# Mutating a helical minibinder against GvpU

The binder covered a largely nonpolar surface of the gas vesicle protein GvpU, where a helix, the loop after it and neighbouring strands come together.

Target sequence: MSLNSRDTILEMLVQAANKHDFSLNLTVNMKGSLVTGTLISAREYFEEMSEVFEGGNDLSRKISDKLLSASKQNVEQADEAAFIHLKDAKVYCGDSKPTPSGSEFLWRGRLDQADGFFLGKISEDE

Starting binder, 63 residues: SNNRYGLPPDDRRILIVLKKIKQKELRELEEALAAGKAKDPDATREKIAMVRTHIAILAAFLQ

A model of the two together, with the target as the first chain:
């Protein structure tokens, strides 16, 4: 019996991002929270994350180097990707303002924990 | 086309490109099967069905 509860449509989009470095606006329902941002590849996620740790102390530089190495190794090489990676992400946890308010961040979540999705971002200009 | 999902133009362009990539993959799989060149014909038929489903989903997003 298969216990895989992954959304196969979302899986196709995540696989495409990983294989082709496509970027698409995406909003995902994760256990009652809405995460809205830009879908990116795992490679781009780790590259962007490595930049967060640049210019810090020796520990931060070591972390940055390991993240850059992971970007080059493509940590999700299987056709069935396990994670969704977003940049410029905001999380809505049942109120009208995102958490954290006023900033956007890199986000990573398990594909098998996604309850639903739609293409597009939630915009504060609406 | 009426853009039922309200997708920005850049996202629509990405989905159009992805659909073309999937259509090319479908043609290559069908060619291999018809020419008797598939190493595992049953697995190839299964992949064809999956790729056809992907193309249909992408077409729906682009309506």
């Amino acid at each position: 019996m298969s216990l895989n509860s992954r959304d196969t449509i979302l899986e196709m989009l995540v696989q495409a991002a990983n294989k082709h470095d496509f970027s698409l606006n995406l909003t995902v329902n994760m256990k009652g929270s809405l995460v809205t941002g830009t879908l990116i590849s795992a490679r781009e996620y780790f590259e962007e994350m490595s930049e967060v740790f640049e210019g810090g102390n020796d520990l931060s530089r070591k972390i940055s180097d390991k993240l850059l190495s992971a970007s080059k190794q493509n940590v999700e090489q299987a056709d069935e990707a396990a994670f969704i990676h977003l940049k410029d992400a905001k999380v809505y946890c049942g109120d009208s303002k995102p958490t954290p308010s006023g900033s956007e961040f890199l986000w990573r979540g398990r594909l098998d924990q996604a309850d639903g999705f739609f293409l597009g971002k939630i915009s504060e200009d609406e | 086309s009426n853009n039922r999902y309200g997708l920005p133009p850049d996202d629509r362009r990405i989905l159009i490109v992805l659909k073309k990539i999937k259509q090319k993959e479908l043609r290559e799989l069908e060619e291999a099967l018809a020419a008797g060149k598939a190493k595992d014909p049953d697995a190839t038929r299964e992949k064809i069905a999956m790729v056809r489903t992907h193309i249909a989903i992408l077409a729906a997003f682009l309506q």

Every structure and outcome here was computed rather than measured, with binding judged from predicted complexes. Each trial mutated the best design so far, called the reference, and only mutations that improved on it were carried forward.

## 1. H54V+I57M

By the model's reckoning, H54V+I57M was a far weaker binder than the reference, here the starting design. On binder helix 2, His54 had touched target Met12, and Ile57 had touched Ile9 and Met12. The variant could not be placed reliably, and the two mutations' effects could not be separated.

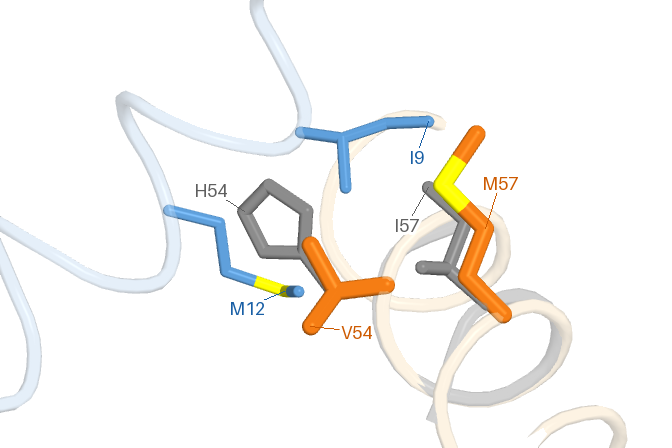
H54V+I57M laid onto the earlier design's pose, with old side chains gray, new ones orange, and target Ile9 and Met12 blue. These views use one predicted model apiece and draw its polar contacts as dashes; the text counts only contacts that most of the models share.

## 2. I57V+F61N

After I57V+F61N, the binder showed a large loss in predicted affinity relative to the reference. Binder Phe61 had rested against target Ile9, Phe117 and Leu119, and no dependable binding mode remained. Shortening Ile57 while making position 61 polar probably left this greasy patch poorly covered.

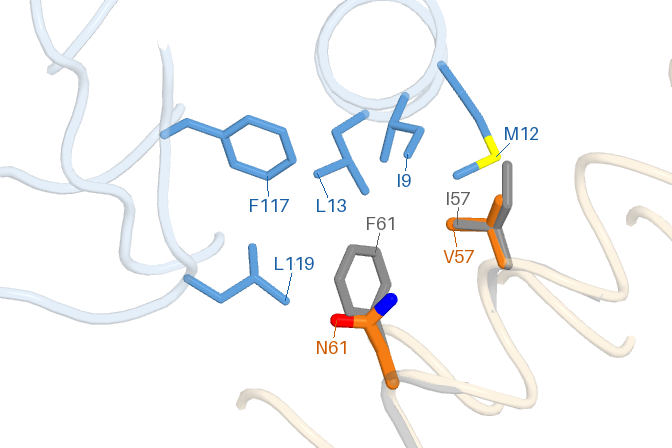
I57V+F61N laid onto the earlier pose, beside target Ile9, Met12, Leu13, Phe117 and Leu119.

## 3. I14V+F61Y

Following I14V+F61Y, the modelled complex was more stable, and this variant became the reference. On binder helix 1, Val14 kept isoleucine's contacts with target Phe22 and Leu24. Tyr61 retained target Leu119 but gave up Ile9 and Phe117. These contacts did not explain the gain, and neither mutation could be credited alone.

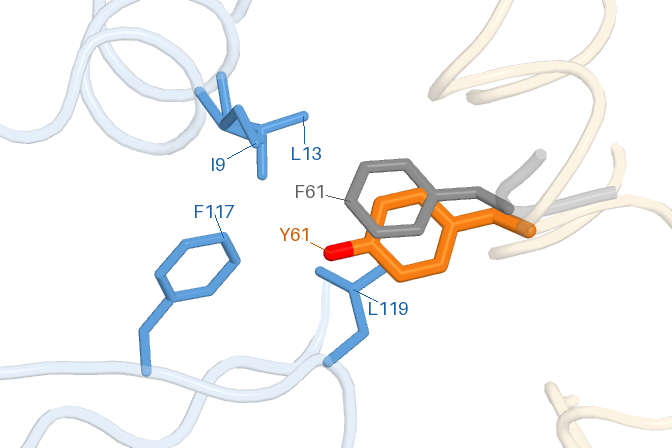
F61Y with target Ile9, Leu13, Phe117 and Leu119.

## 4. L58M

With L58M installed, the binder was predicted to be far inferior to the reference. Both side chains lay against target Met12 from helix 2, so the contacts left the drop unexplained. Branched leucine may have held the local packing better than flexible methionine.

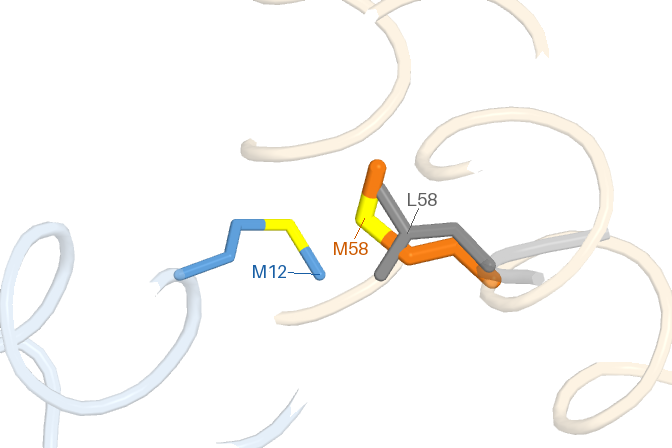
L58M beside target Met12.

## 5. K22Y+Y61L

The model rated K22Y+Y61L a much weaker binder than the reference. Binder Lys22, on helix 1, had leaned on target Met12, and Tyr61 on Leu119. The variant found no convincing placement, which could have reflected the added ring at 22, the altered shape at 61, or both.

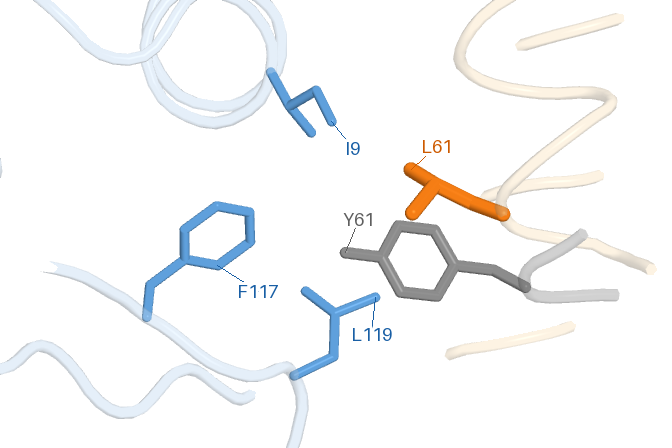
Y61L with target Ile9, Phe117 and Leu119.

## 6. L15I

After L15I, computed affinity fell below that of the reference. This helix 1 position touched target Leu24 before and after. Isoleucine branches closer to the backbone and suits helices less well, a possible cost that the contacts did not reveal.

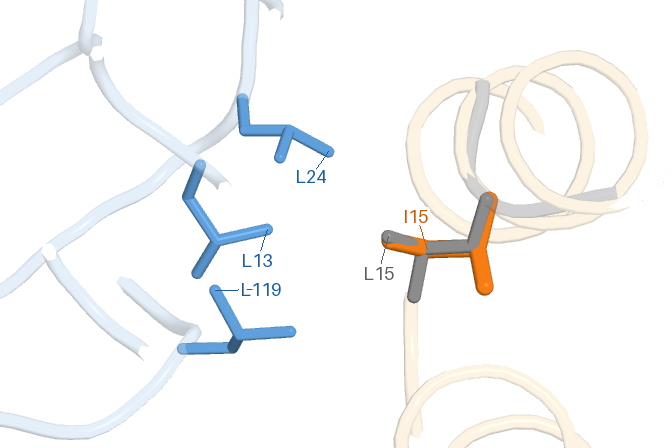
L15I with target Leu13, Leu24 and Leu119.

## 7. P8F

Following P8F, the predicted complex was about as stable as the reference, so Pro8 stayed. In the binder's N-terminal loop, proline had only grazed target Asn25. Phenylalanine settled against it, and binder Asp11 gained a hydrogen bond to the same residue. Extra contact at this polar spot apparently counted for little.

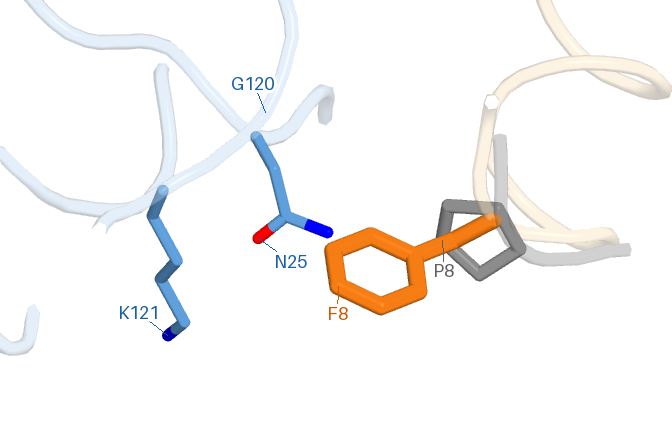
P8F with target Asn25, Gly120 and Lys121.

## 8. H54Y

With H54Y installed, the design proved far inferior to the reference in the model. Binder His54 had sat against target Met12, whereas the tyrosine variant had no reliable pose. The larger ring may have fitted poorly beside the target helix.

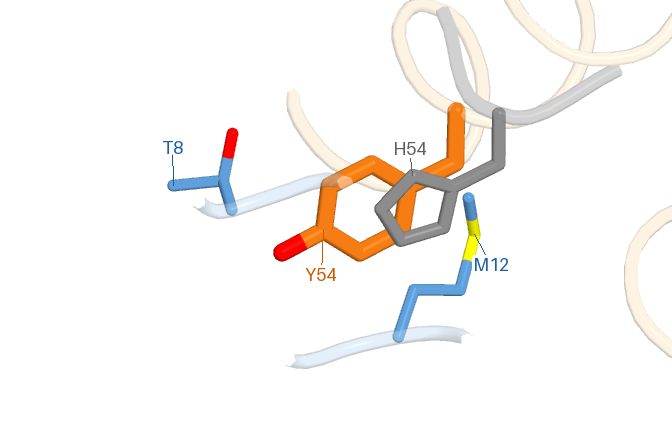
H54Y beside target Thr8 and Met12.

## 9. V17L

By the model's reckoning, V17L was about as good a binder as the reference, and it was not kept. Valine and leucine both reached target Phe22 from helix 1, suggesting that the smaller side chain already sufficed.

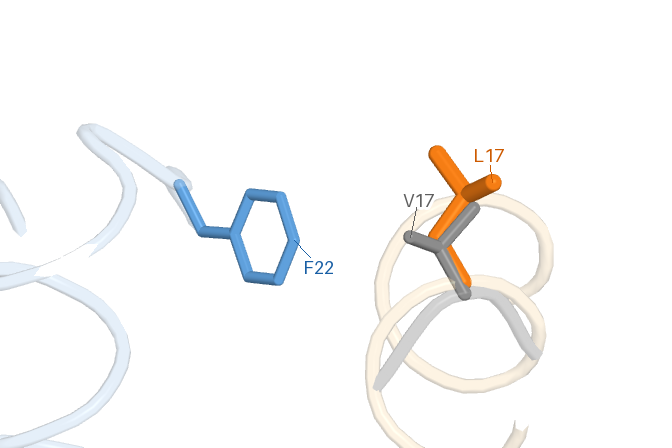
V17L beside target Phe22.

## 10. L15F

After L15F, predicted affinity dropped far below that of the reference. Binder Leu15 had met target Leu24, but the variant could not be positioned with confidence. Together with L15I, this suggested that the site needed leucine's particular shape as well as its hydrophobicity.

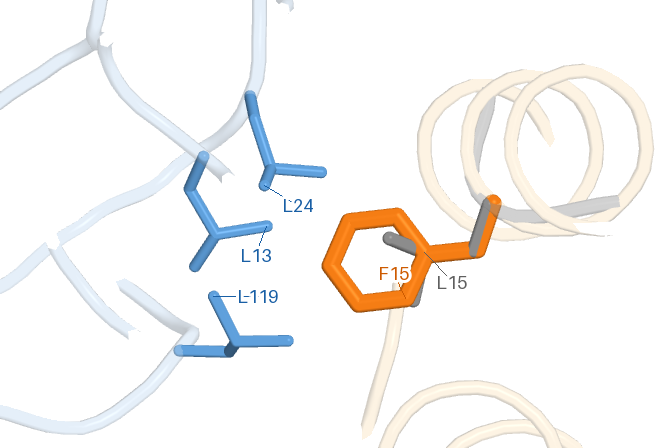
L15F laid onto the earlier pose, with target Leu13, Leu24 and Leu119.

## 11. H54Y+Y61F

Following H54Y+Y61F, the modelled complex was much less stable than the reference. Binder Tyr54 still touched target Met12, and Phe61 reached Phe117 as well as Leu119, so the contacts offered no explanation. Tyr54 was the likelier cause, since H54Y alone had also fared very badly.

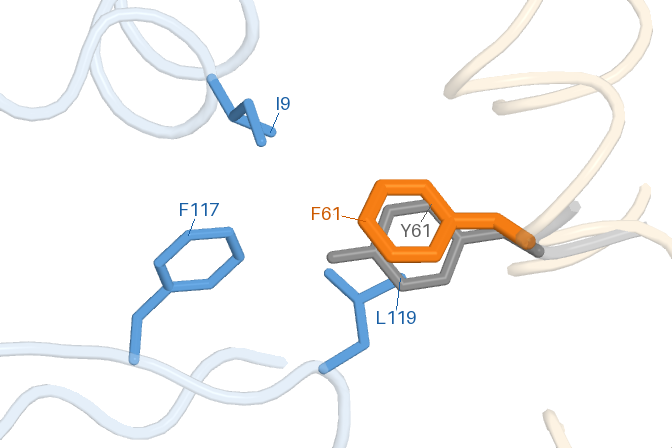
Y61F with target Ile9, Phe117 and Leu119.

## 12. Y5Q+Y61M

With Y5Q+Y61M installed, the binder was computed to be inferior to the reference. In the binder's loop, Tyr5 had lain against target Leu119 and hydrogen-bonded to its backbone, whereas Gln5 made no lasting contact. Position 61 switched from target Leu119 to Leu13, and target Met12 gained binder Ile57 but lost Lys22. Uncovering Leu119 from both sides plausibly contributed.

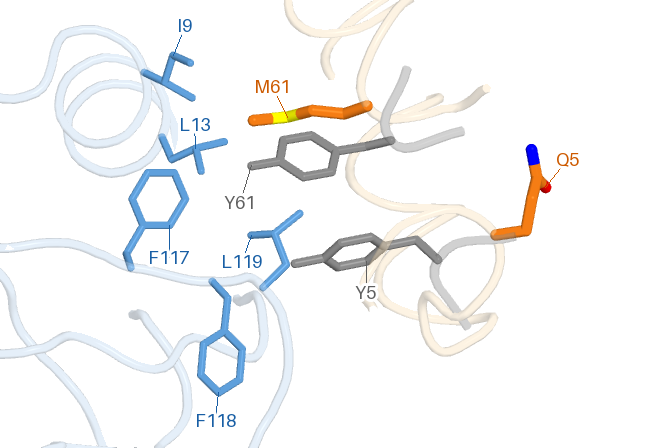
Y5Q+Y61M with target Ile9, Leu13, Phe117, Phe118 and Leu119.

## 13. I57W

The model rated I57W a stronger binder than the reference, and the mutation was carried forward. In the reference, binder Ile57 had touched only target Ile9. Trp57 spanned Ile9, Met12 and Leu13 on the target helix and Phe117 and Leu119 on a strand. The broad indole probably filled a hydrophobic hollow that isoleucine could not.

Elsewhere, binder Leu15 gained contact with target Leu119, binder Leu18 reached target Met12, and binder His54 hydrogen-bonded to the backbone of target Thr8, suggesting a closer overall fit.

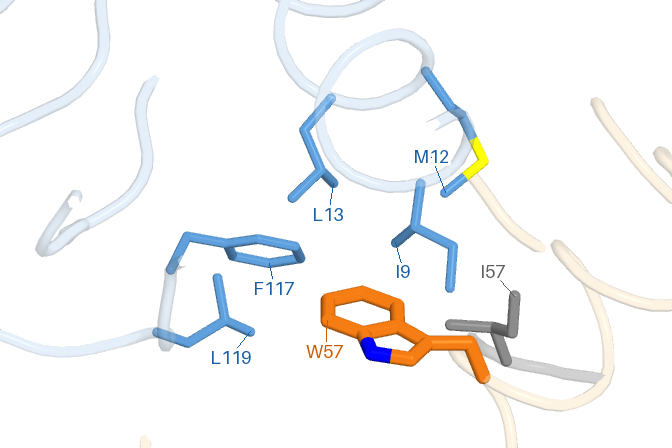
I57W with target Ile9, Met12, Leu13, Phe117 and Leu119.

## 14. I21A

After I21A, the binder showed a loss in predicted affinity relative to the new reference. Ile21, on helix 1, had covered target His20 and Phe22, while alanine made no consistent contact. Its methyl group was presumably too short to reach those rings.

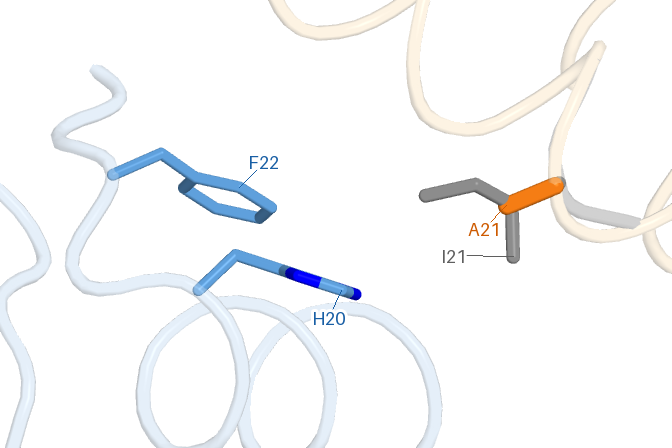
I21A beside target His20 and Phe22.

## 15. Y61V

Following Y61V, the computed complex was more stable, making this variant the reference. Val61 touched target Leu119 as tyrosine had, and Leu119 gained contact with binder Tyr5 while losing binder Leu15. With Trp57 now covering the neighbouring patch, a compact residue may have fitted better at 61, although valine was never tried without Trp57.

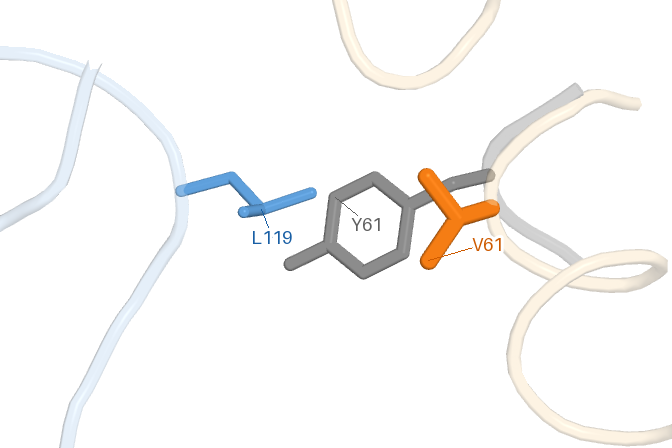
Y61V beside target Leu119.

## 16. I21L

With I21L installed, the binder was predicted to be roughly equivalent to the reference, and Ile21 stayed. Leucine preserved the contacts with target His20 and Phe22. Read alongside I21A, this implied that nonpolar reach mattered more here than branching.

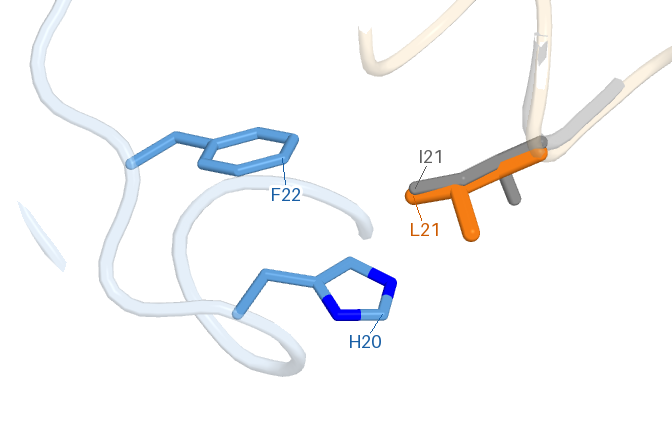
I21L beside target His20 and Phe22.

## 17. L18Y

By the model's reckoning, L18Y was a weaker binder than the reference. On helix 1, Tyr18 kept leucine's contacts with target Met12, Ala16 and Phe22 and added His20. However, binder Lys22 lost target Met12, and binder His54 lost its hydrogen bond to the Thr8 backbone. The bulkier ring may have nudged the binder off the target helix.

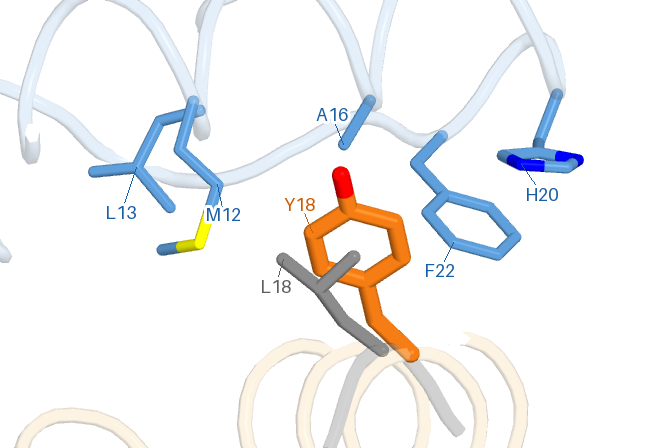
L18Y with target Met12, Leu13, Ala16, His20 and Phe22.

## The best design

The best design came from trial 15 and carried I14V+I57W+Y61V, with position 61 having started as phenylalanine. It was predicted to bind far better than the start, and its interface was modelled with confidence.

Final sequence: SNNRYGLPPDDRRVLIVLKKIKQKELRELEEALAAGKAKDPDATREKIAMVRTHIAWLAAVLQ

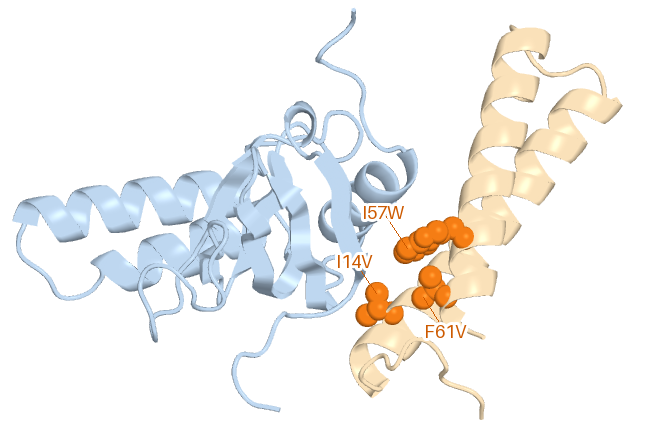
The final complex, with the target pale blue, the binder pale orange and side chains that differ from the start as orange spheres.

## What GvpU wants from a binder

The predictions favored tryptophan at binder position 57, bridging target Ile9, Met12 and Leu13 to Phe117 and Leu119, with compact valine beside it at 61. Around target Met12 they preferred binder Leu18, Leu58 and His54, which also hydrogen-bonded to the Thr8 backbone.

Target Phe22 was best served by aliphatic side chains on helix 1: valine or leucine at 17 and isoleucine or leucine at 21, with valine sufficient at 14. Position 15 favored leucine. Binder Tyr5 and Asp11 supplied hydrogen bonds to the backbones of target Leu119 and Asn25, though neither was tested alone.

The predictions argued against aromatic replacements at 15, 18 and 54, isoleucine at 15, methionine at 58 and alanine at 21. Added bulk paid off at 57, but at 8 and 18 extra contacts brought no predicted gain.